How does a small protein hold on to a surface where aromatic rings and acidic side chains lie side by side? That is the problem posed by this site on a CopG family transcriptional regulator from Methanosarcina. The site is mostly helical, and covering its rings can mean taking water away from the charges beside them.

The target sequence is: MGEAIEYVKIPRKTFEPISDMVKVGLYKDEQEALKRLVHDQAEQKIDYYGKKVAEMEKKYDTDFSAFEKRIQSRVGEEDFEEWDDFIIWESYVTASRYWEKFL

The starting design, an 85-residue minibinder, is: MSEFEKILEEAARELPPEQARLLKQVPEDKLWEVYIQLYPEARKKVEKEPGGDFGKKARKAVRVAFRAYLIELAEELEERRRAAQ

Folding the sequences together gives this model.
Amino acid sequence: MGEAIEYVKIPRKTFEPISDMVKVGLYKDEQEALKRLVHDQAEQKIDYYGKKVAEMEKKYDTDFSAFEKRIQSRVGEEDFEEWDDFIIWESYVTASRYWEKFL
Amino acid sequence: MSEFEKILEEAARELPPEQARLLKQVPEDKLWEVYIQLYPEARKKVEKEPGGDFGKKARKAVRVAFRAYLIELAEELEERRRAAQ
Repeated sequence: MGEAIEYVKIPRKTFEPISDMVKVGLYKDEQEALKRLVHDQAEQKIDYYGKKVAEMEKKYDTDFSAFEKRIQSRVGEEDFEEWDDFIIWESYVTASRYWEKFL
Repeated sequence: MSEFEKILEEAARELPPEQARLLKQVPEDKLWEVYIQLYPEARKKVEKEPGGDFGKKARKAVRVAFRAYLIELAEELEERRRAAQ
């Protein structure tokens, strides 16, 4: 990536809570506070979606990759619950992968 | 690669370079929210149809609708950028 530093303007009152966290010693400085807050939110989301993925793995006794192959290769009558779960499970995997980008 | 990610890459590949660039700057989380909301509506329409394959039909309908949404969004983003300059 290029190394040109870009700045953004943030209203003082909007930024004040972050500065206050630094003043009370929760973070070393504002840059660390911003990085840690984003990282902590990402970890929280990954944990949430990971638990949802685990629930699906337990329900179907398989991982998503194997389940996807089974669902998409099926011949014959489809199951509404399995298709609903397949879409939901895919969304949990996708969301978890998205949030990993912020670690 | 998830279906969402496949559709997003396909749309970006079809778009003019500036529109594709702008589309890729949109947080995927926001695009994902639109994508996931399309499935319940597609399922409702398709499950009223005779015959099987409702899951495959609903997934195809979602793909068509989401792809159209992405193309329109990219065009709108380019217009907004030009108007702001």

All structures and outcomes here come from computation, so they are plausible predictions that have not been checked by experiment. Each round makes a pair of substitutions in the binder and compares the variant with the reference, the best design so far. Because the substitutions travel together, an outcome belongs to the pair.

## Round 1: F4L and E28L

Making F4L and E28L in the starting design is computed to be strongly favorable, and both leucines enter the reference. In the binder's third helix, E28 lies against target Y98 and forms a salt bridge with target K101. L28 gives up the bridge but stays on the ring, which may prefer a nonpolar neighbor. In the first helix, F4 rests on target T94, whereas L4 has no lasting partner. Binder S2 also loses its hydrogen bond to target T94, and binder E5 its salt bridge to target R97, so the contacts alone do not explain the gain.

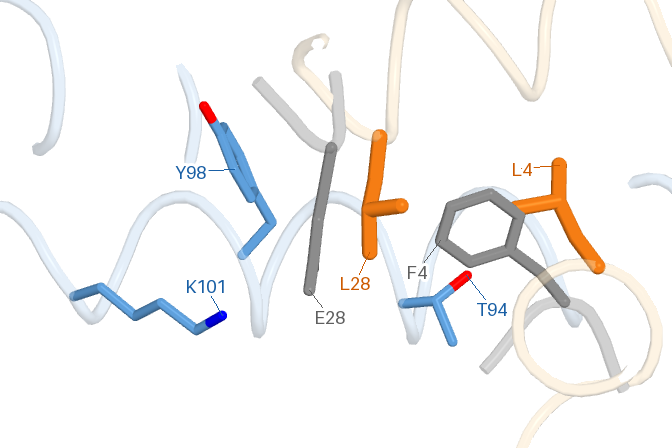
Binder substitutions E28L and F4L, with old side chains in gray, new ones in orange, and target T94, Y98 and K101 in blue. Here and below, any dashes link polar atoms that lie close in one sampled model; the discussion ignores those that don't recur across predictions.

## Round 2: D53N and G55Q

D53N with G55Q is computed to be unfavorable, so neither is kept. In a binder loop, N53 removes a negative charge near target E78 but also loses a backbone hydrogen bond to it. In the fourth helix, Q55 makes such a bond and leans on target E78 and W83, which glycine only grazes. Meanwhile binder F54 loses contact with W83, suggesting that the added side chain competes for that ring.

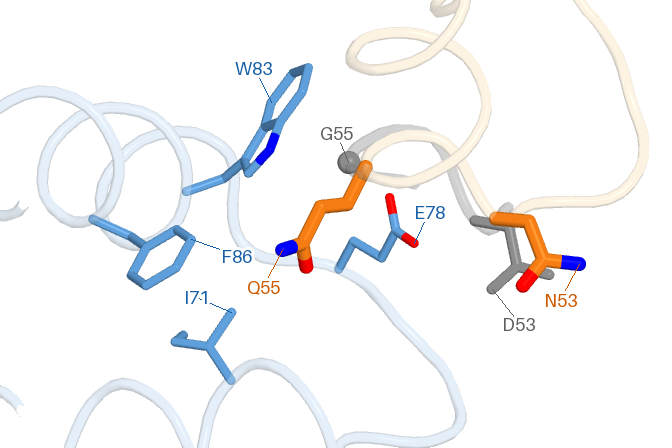
G55Q and D53N beside target I71, E78, W83 and F86.

## Round 3: S2L and E3R

The computed effect of S2L and E3R is strongly unfavorable, and the reference stands. Binder S2 sits against target E90 and T94, while binder E3 shares a backbone hydrogen bond with E90. Arginine might seem a natural partner for that acid, but the variant cannot be placed reliably on the target. One possibility is that this end of the chain has little room for leucine.

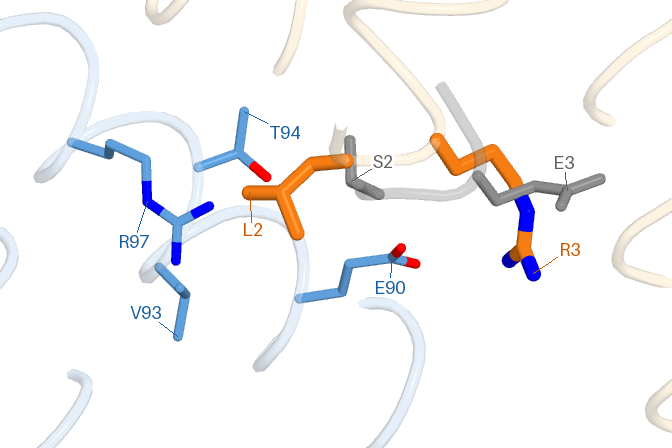
S2L and E3R with target E90, V93, T94 and R97.

## Round 4: D29E and F54D

Together, D29E and F54D are computed to be strongly unfavorable and are dropped. Binder D29 forms a salt bridge with target K45 and hydrogen bonds with target Y49 and W99. Binder F54 covers target E78, F80 and W83. No dependable complex emerges, but a longer acid could strain the first network, and aspartate at 54 could repel E78.

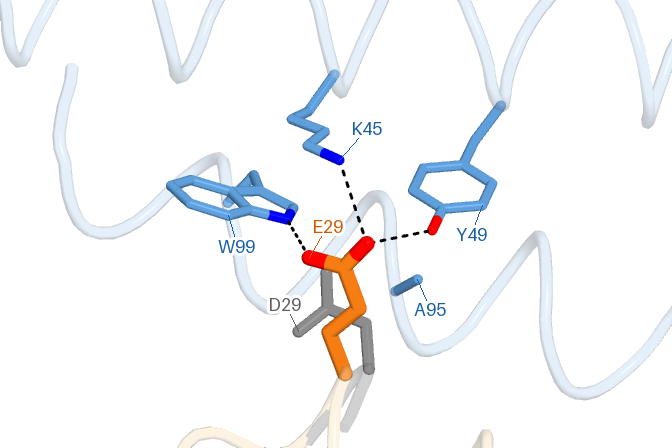
D29E among target K45, Y49, A95 and W99.

## Round 5: L28S and D29E

Pairing L28S with D29E gives a strongly unfavorable computed result, leaving the reference unchanged. The variant's position on the target is uncertain. Serine would offer target Y98 much less nonpolar surface than leucine does, while glutamate would shift the carboxylate that meets target Y49 and W99. Either could be responsible.

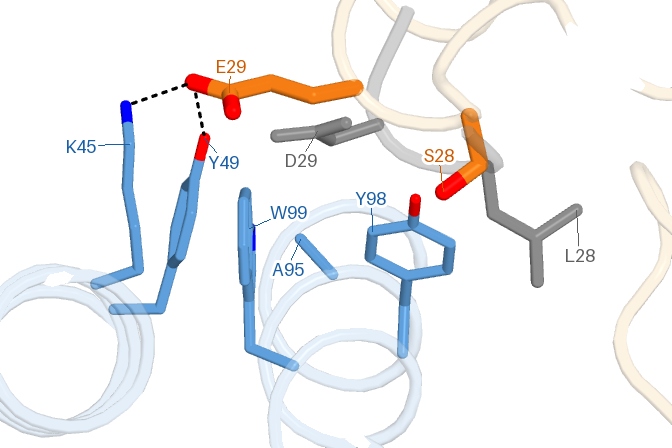
D29E and L28S near target K45, Y49, Y98 and W99.

## Round 6: W32F and F54P

W32F plus F54P is computed to be highly unfavorable and is set aside. Binder W32 touches target E90 and S91 and hydrogen-bonds to target T94, which a phenylalanine side chain cannot do. Proline at 54 removes both an aromatic ring and the backbone NH, possibly breaking the backbone bond to target E78. Without a trustworthy bound structure, both explanations remain inferences.

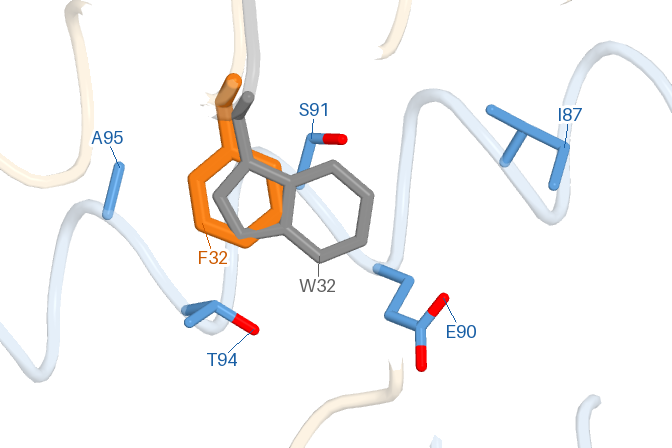
W32F facing target I87, E90, S91 and T94.

## Round 7: E47Y and K56M

For E47Y with K56M, the computed outcome is strongly unfavorable, and neither carries forward. In the reference, binder E47 lies against target F80, and binder K56 only brushes target W83. Less polar side chains look reasonable beside those rings, yet no convincing binding arrangement results. The old contacts do not explain so large a loss.

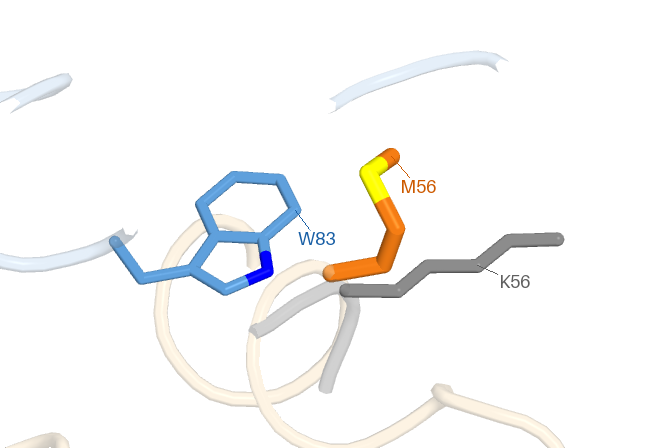
K56M next to target W83.

## Round 8: D29F and R59Y

Introducing D29F and R59Y is computed to be strongly unfavorable, so the reference holds. Phenylalanine cannot reproduce the polar bonds from binder D29 to target K45, Y49 and W99, which is a likely cost. Binder R59 rests on target W83, but the variant's placement is too doubtful to show whether tyrosine could do the same.

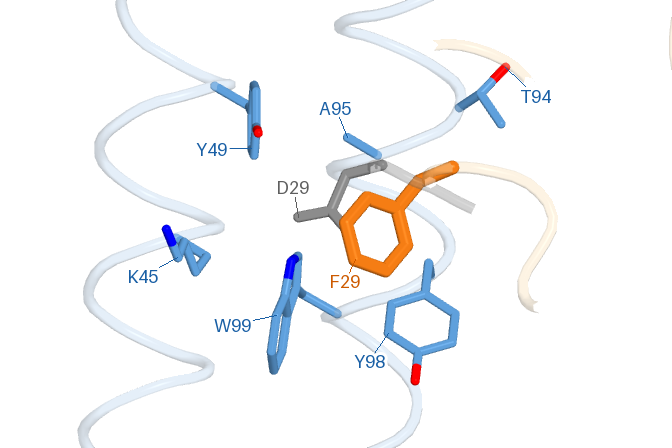
D29F with target K45, Y49, A95, Y98 and W99.

## Round 9: W32S and R59W

W32S and R59W are computed to be favorable, and this variant becomes the reference. Binder S32 gives up tryptophan's contacts with target E90 and T94, staying against target S91 and hydrogen-bonding to its backbone. Binder W59 reaches target I87 as well as W83, plausibly a better match for that nonpolar patch than arginine.

The changes spread. Binder S2 regains its hydrogen bond to target T94, and binder D29 settles against target A95 and Y98 while losing its bridge to K45. Binder E47 and F54 no longer press on target F80 and E78, respectively. Removing bulk at 32 may let the whole binder sit differently.

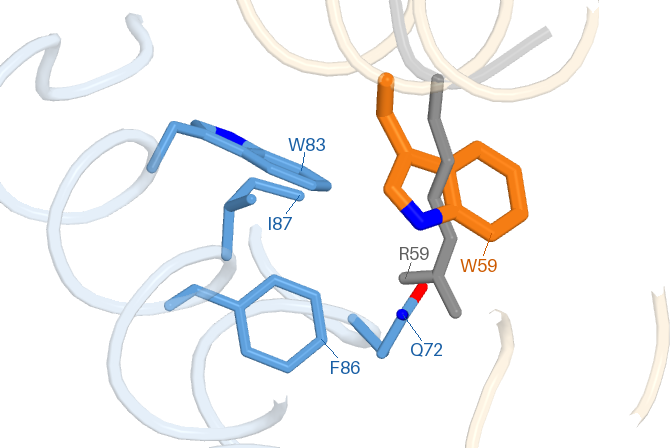
R59W alongside target Q72, W83, F86 and I87.

## Round 10: S2E and S32F

The combination of S2E and S32F is computed to be unfavorable and is not retained. Binder E2 loses serine's hold on target E90 and T94 and merely skims target R97. Binder F32 leaves target S91 for T94 and A95. New contacts appear, including a salt bridge from binder E5 to target K101, but binder E3 loses its backbone bond to target E90. The additions apparently fail to repay the lost close fit.

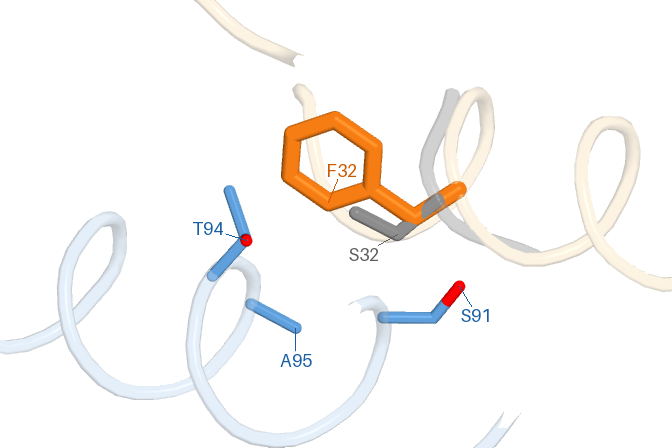
S32F near target S91, T94 and A95.

## Round 11: S32A and W59M

With S32A and W59M, the computed change is favorable, and both join the reference. Binder A32 stays against target S91 without serine's hydrogen bond, and M59 covers target W83 and I87 as tryptophan does. Binder L4 now reaches S91, and binder F54 gains contact with W83. A methyl group and a flexible nonpolar chain may fill these spaces while letting their neighbors settle closer.

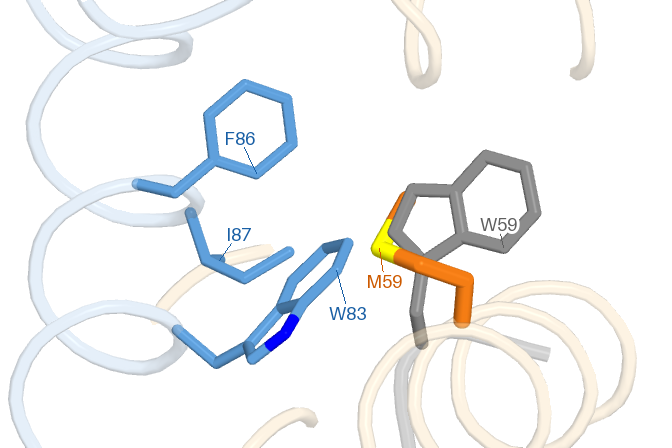
W59M against target W83, F86 and I87.

## Round 12: D29Q and F54H

D29Q combined with F54H is computed to be strongly unfavorable, and both are discarded. No reliable bound arrangement is found. Glutamine is longer than aspartate and uncharged, so it may accept hydrogen bonds from target Y49 and W99 less well. Histidine would present a smaller, more polar ring to target F80 and W83.

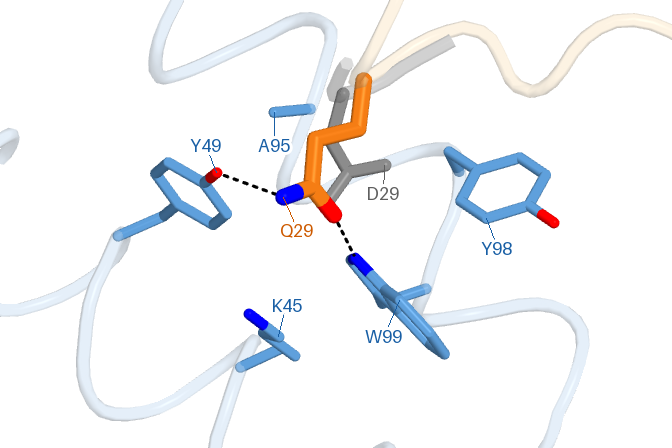
D29Q beside target K45, Y49, A95 and W99.

## Round 13: I7V and F54K

I7V and F54K are computed to be roughly neutral, and the reference is kept. Neither isoleucine nor valine at binder position 7 makes lasting contact with the target. Binder K54 preserves the backbone bond to target E78 and the contact with target F80, but leaves W83. Binder K56 picks up that ring and binder M59 reaches target F86, perhaps in compensation. In this setting, position 54 can evidently do without an aromatic side chain.

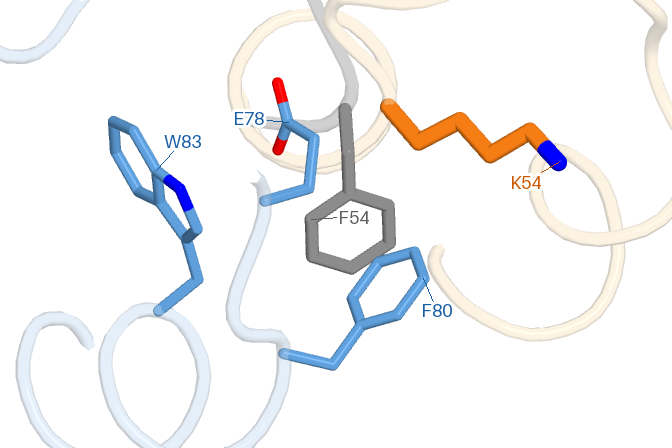
F54K with target E78, F80 and W83.

## Round 14: S2D and D29E

A strongly unfavorable result is computed for S2D with D29E, so neither is adopted. Binder E29 keeps aspartate's partners and adds a salt bridge to target K45. Binder D2 trades target E90 and T94 for a salt bridge to R97. However, binder L4, E5 and E33 lose their respective contacts with target S91, T94 and Y49. Salt bridges exposed to water often contribute little, and these may come at the price of a poorer overall fit.

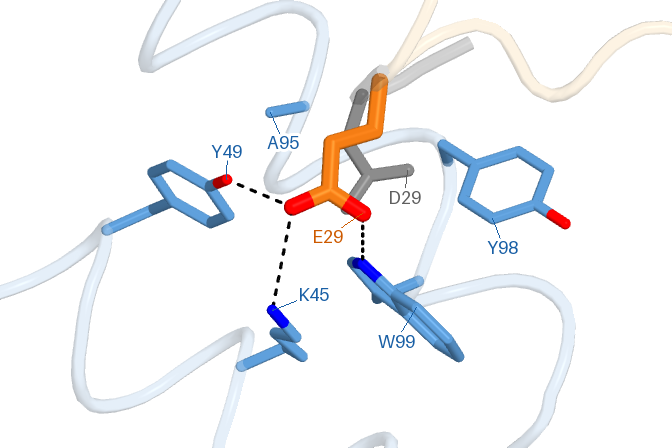
D29E shown with target K45, Y49, A95 and W99.

## Round 15: D29K and D53Y

D29K and D53Y are computed to be highly unfavorable, and the reference remains. Tyrosine would remove the repulsion between binder D53 and target E78. Lysine at 29, though, would put a positive charge near target K45 and could not accept hydrogen bonds from target Y49 and W99. That is a plausible cause, although the variant yields no credible complex to inspect.

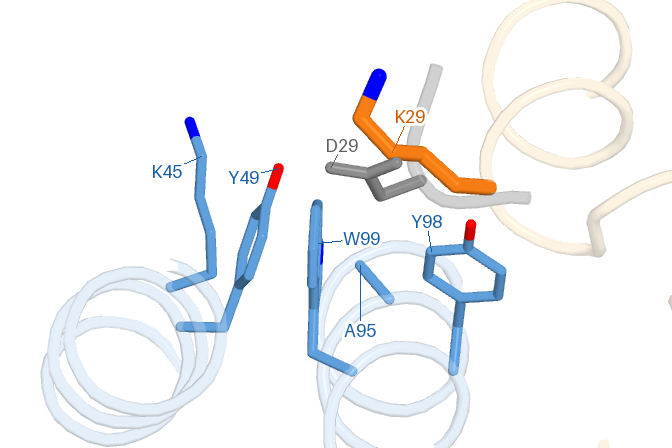
D29K among target K45, Y49, Y98 and W99.

## Round 16: L28F and M59R

The computed effect of L28F with M59R is unfavorable, and the pair is left behind. Binder F28 touches target T94 and Y98 just as leucine does. Binder R59 keeps target W83 and I87, adding F86 and a salt bridge to E90, and binder D29 regains target K45. Yet binder S2 slips off E90, and binder L4 leaves target S91 and T94. Loosening the start of the binder chain may outweigh the new interactions.

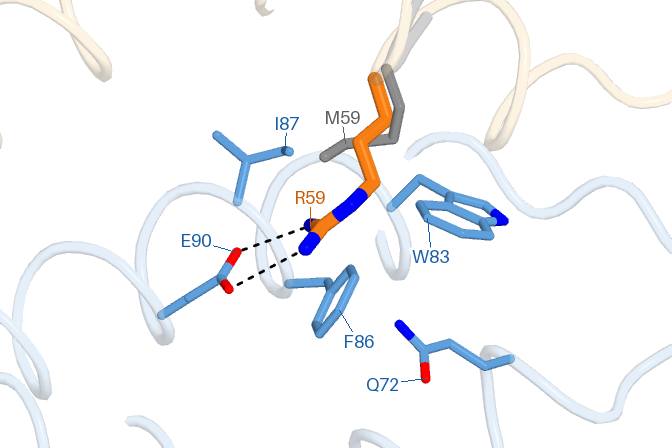
M59R near target W83, F86, I87 and E90.

## Round 17: S2N and R43N

Making S2N and R43N is computed to be strongly unfavorable, so neither is kept. Binder N2 retains serine's contacts with target E90 and T94. In the third helix, N43 touches target F80 but replaces arginine's salt bridge to target D84 with a hydrogen bond. Binder L4 also loses target S91 and T94, and binder E5 loses T94. The cost could lie in the missing charge pair, the loosened first helix, or both.

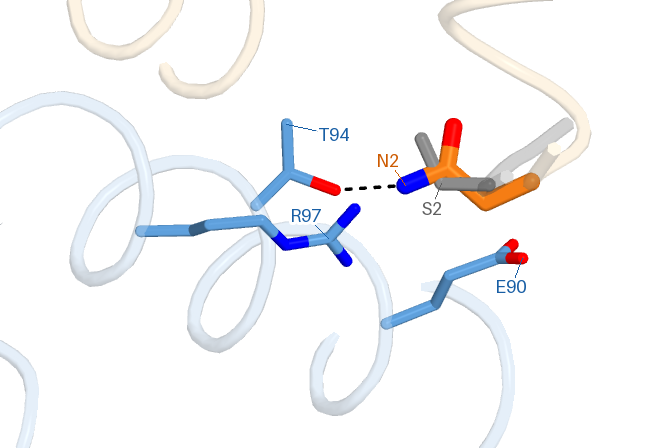
S2N beside target E90, T94 and R97.

## Round 18: A32F and F54Y

A32F with F54Y is computed to be strongly unfavorable, leaving the reference in place. Binder F32 extends from target S91 onto T94. Binder S2 then touches T94 without its hydrogen bond, and binder L4 loses both S91 and T94, suggesting that the ring crowds them out. Binder Y54 keeps target E78 and F80 but loses W83. The bridge from binder D29 to target K45 returns without rescuing the variant.

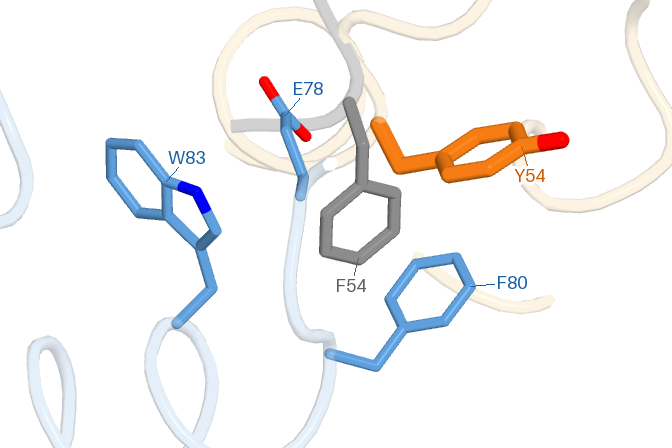
F54Y facing target E78, F80 and W83.

## What the predictions favor

The best design overall is the reference from round 11, which differs from the start by F4L, E28L, W32A and R59M. Together these substitutions are computed to be strongly favorable, and the interface is predicted with confidence.

Its sequence is: MSELEKILEEAARELPPEQARLLKQVPLDKLAEVYIQLYPEARKKVEKEPGGDFGKKAMKAVRVAFRAYLIELAEELEERRRAAQ

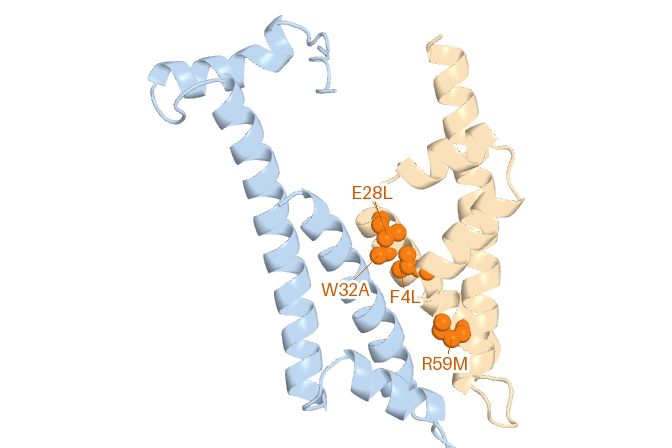
The whole final complex, with the target in pale blue, the binder in pale orange, and side chains that differ from the start as orange spheres.

The predictions favor medium-sized nonpolar side chains against this target's rings: leucine at binder position 28 on target Y98, and methionine at 59 on target W83 and I87. Between them, they favor a small residue at 32, such as alanine, opposite target S91, with binder L4 and I36 close by. Phenylalanine at 54 covers target F80 and W83, although a lysine variant that keeps the backbone bond to target E78 fares about as well.

The preferred polar contacts are specific. They are aspartate at binder position 29 for target Y49 and W99, serine at 2 for target T94, and arginine at 43, supported by binder Y39, for target D84. Every variant that replaces D29, S2 or R43 is computed to be less favorable, though each carries a second substitution and R43 is tested only once.

On the same paired evidence, the predictions argue against bulk at binder positions 2 and 32, against changing the length or charge of D29, and against aspartate or proline at 54. They also discourage adding salt bridges at the expense of the binder's close fit around target S91 and T94.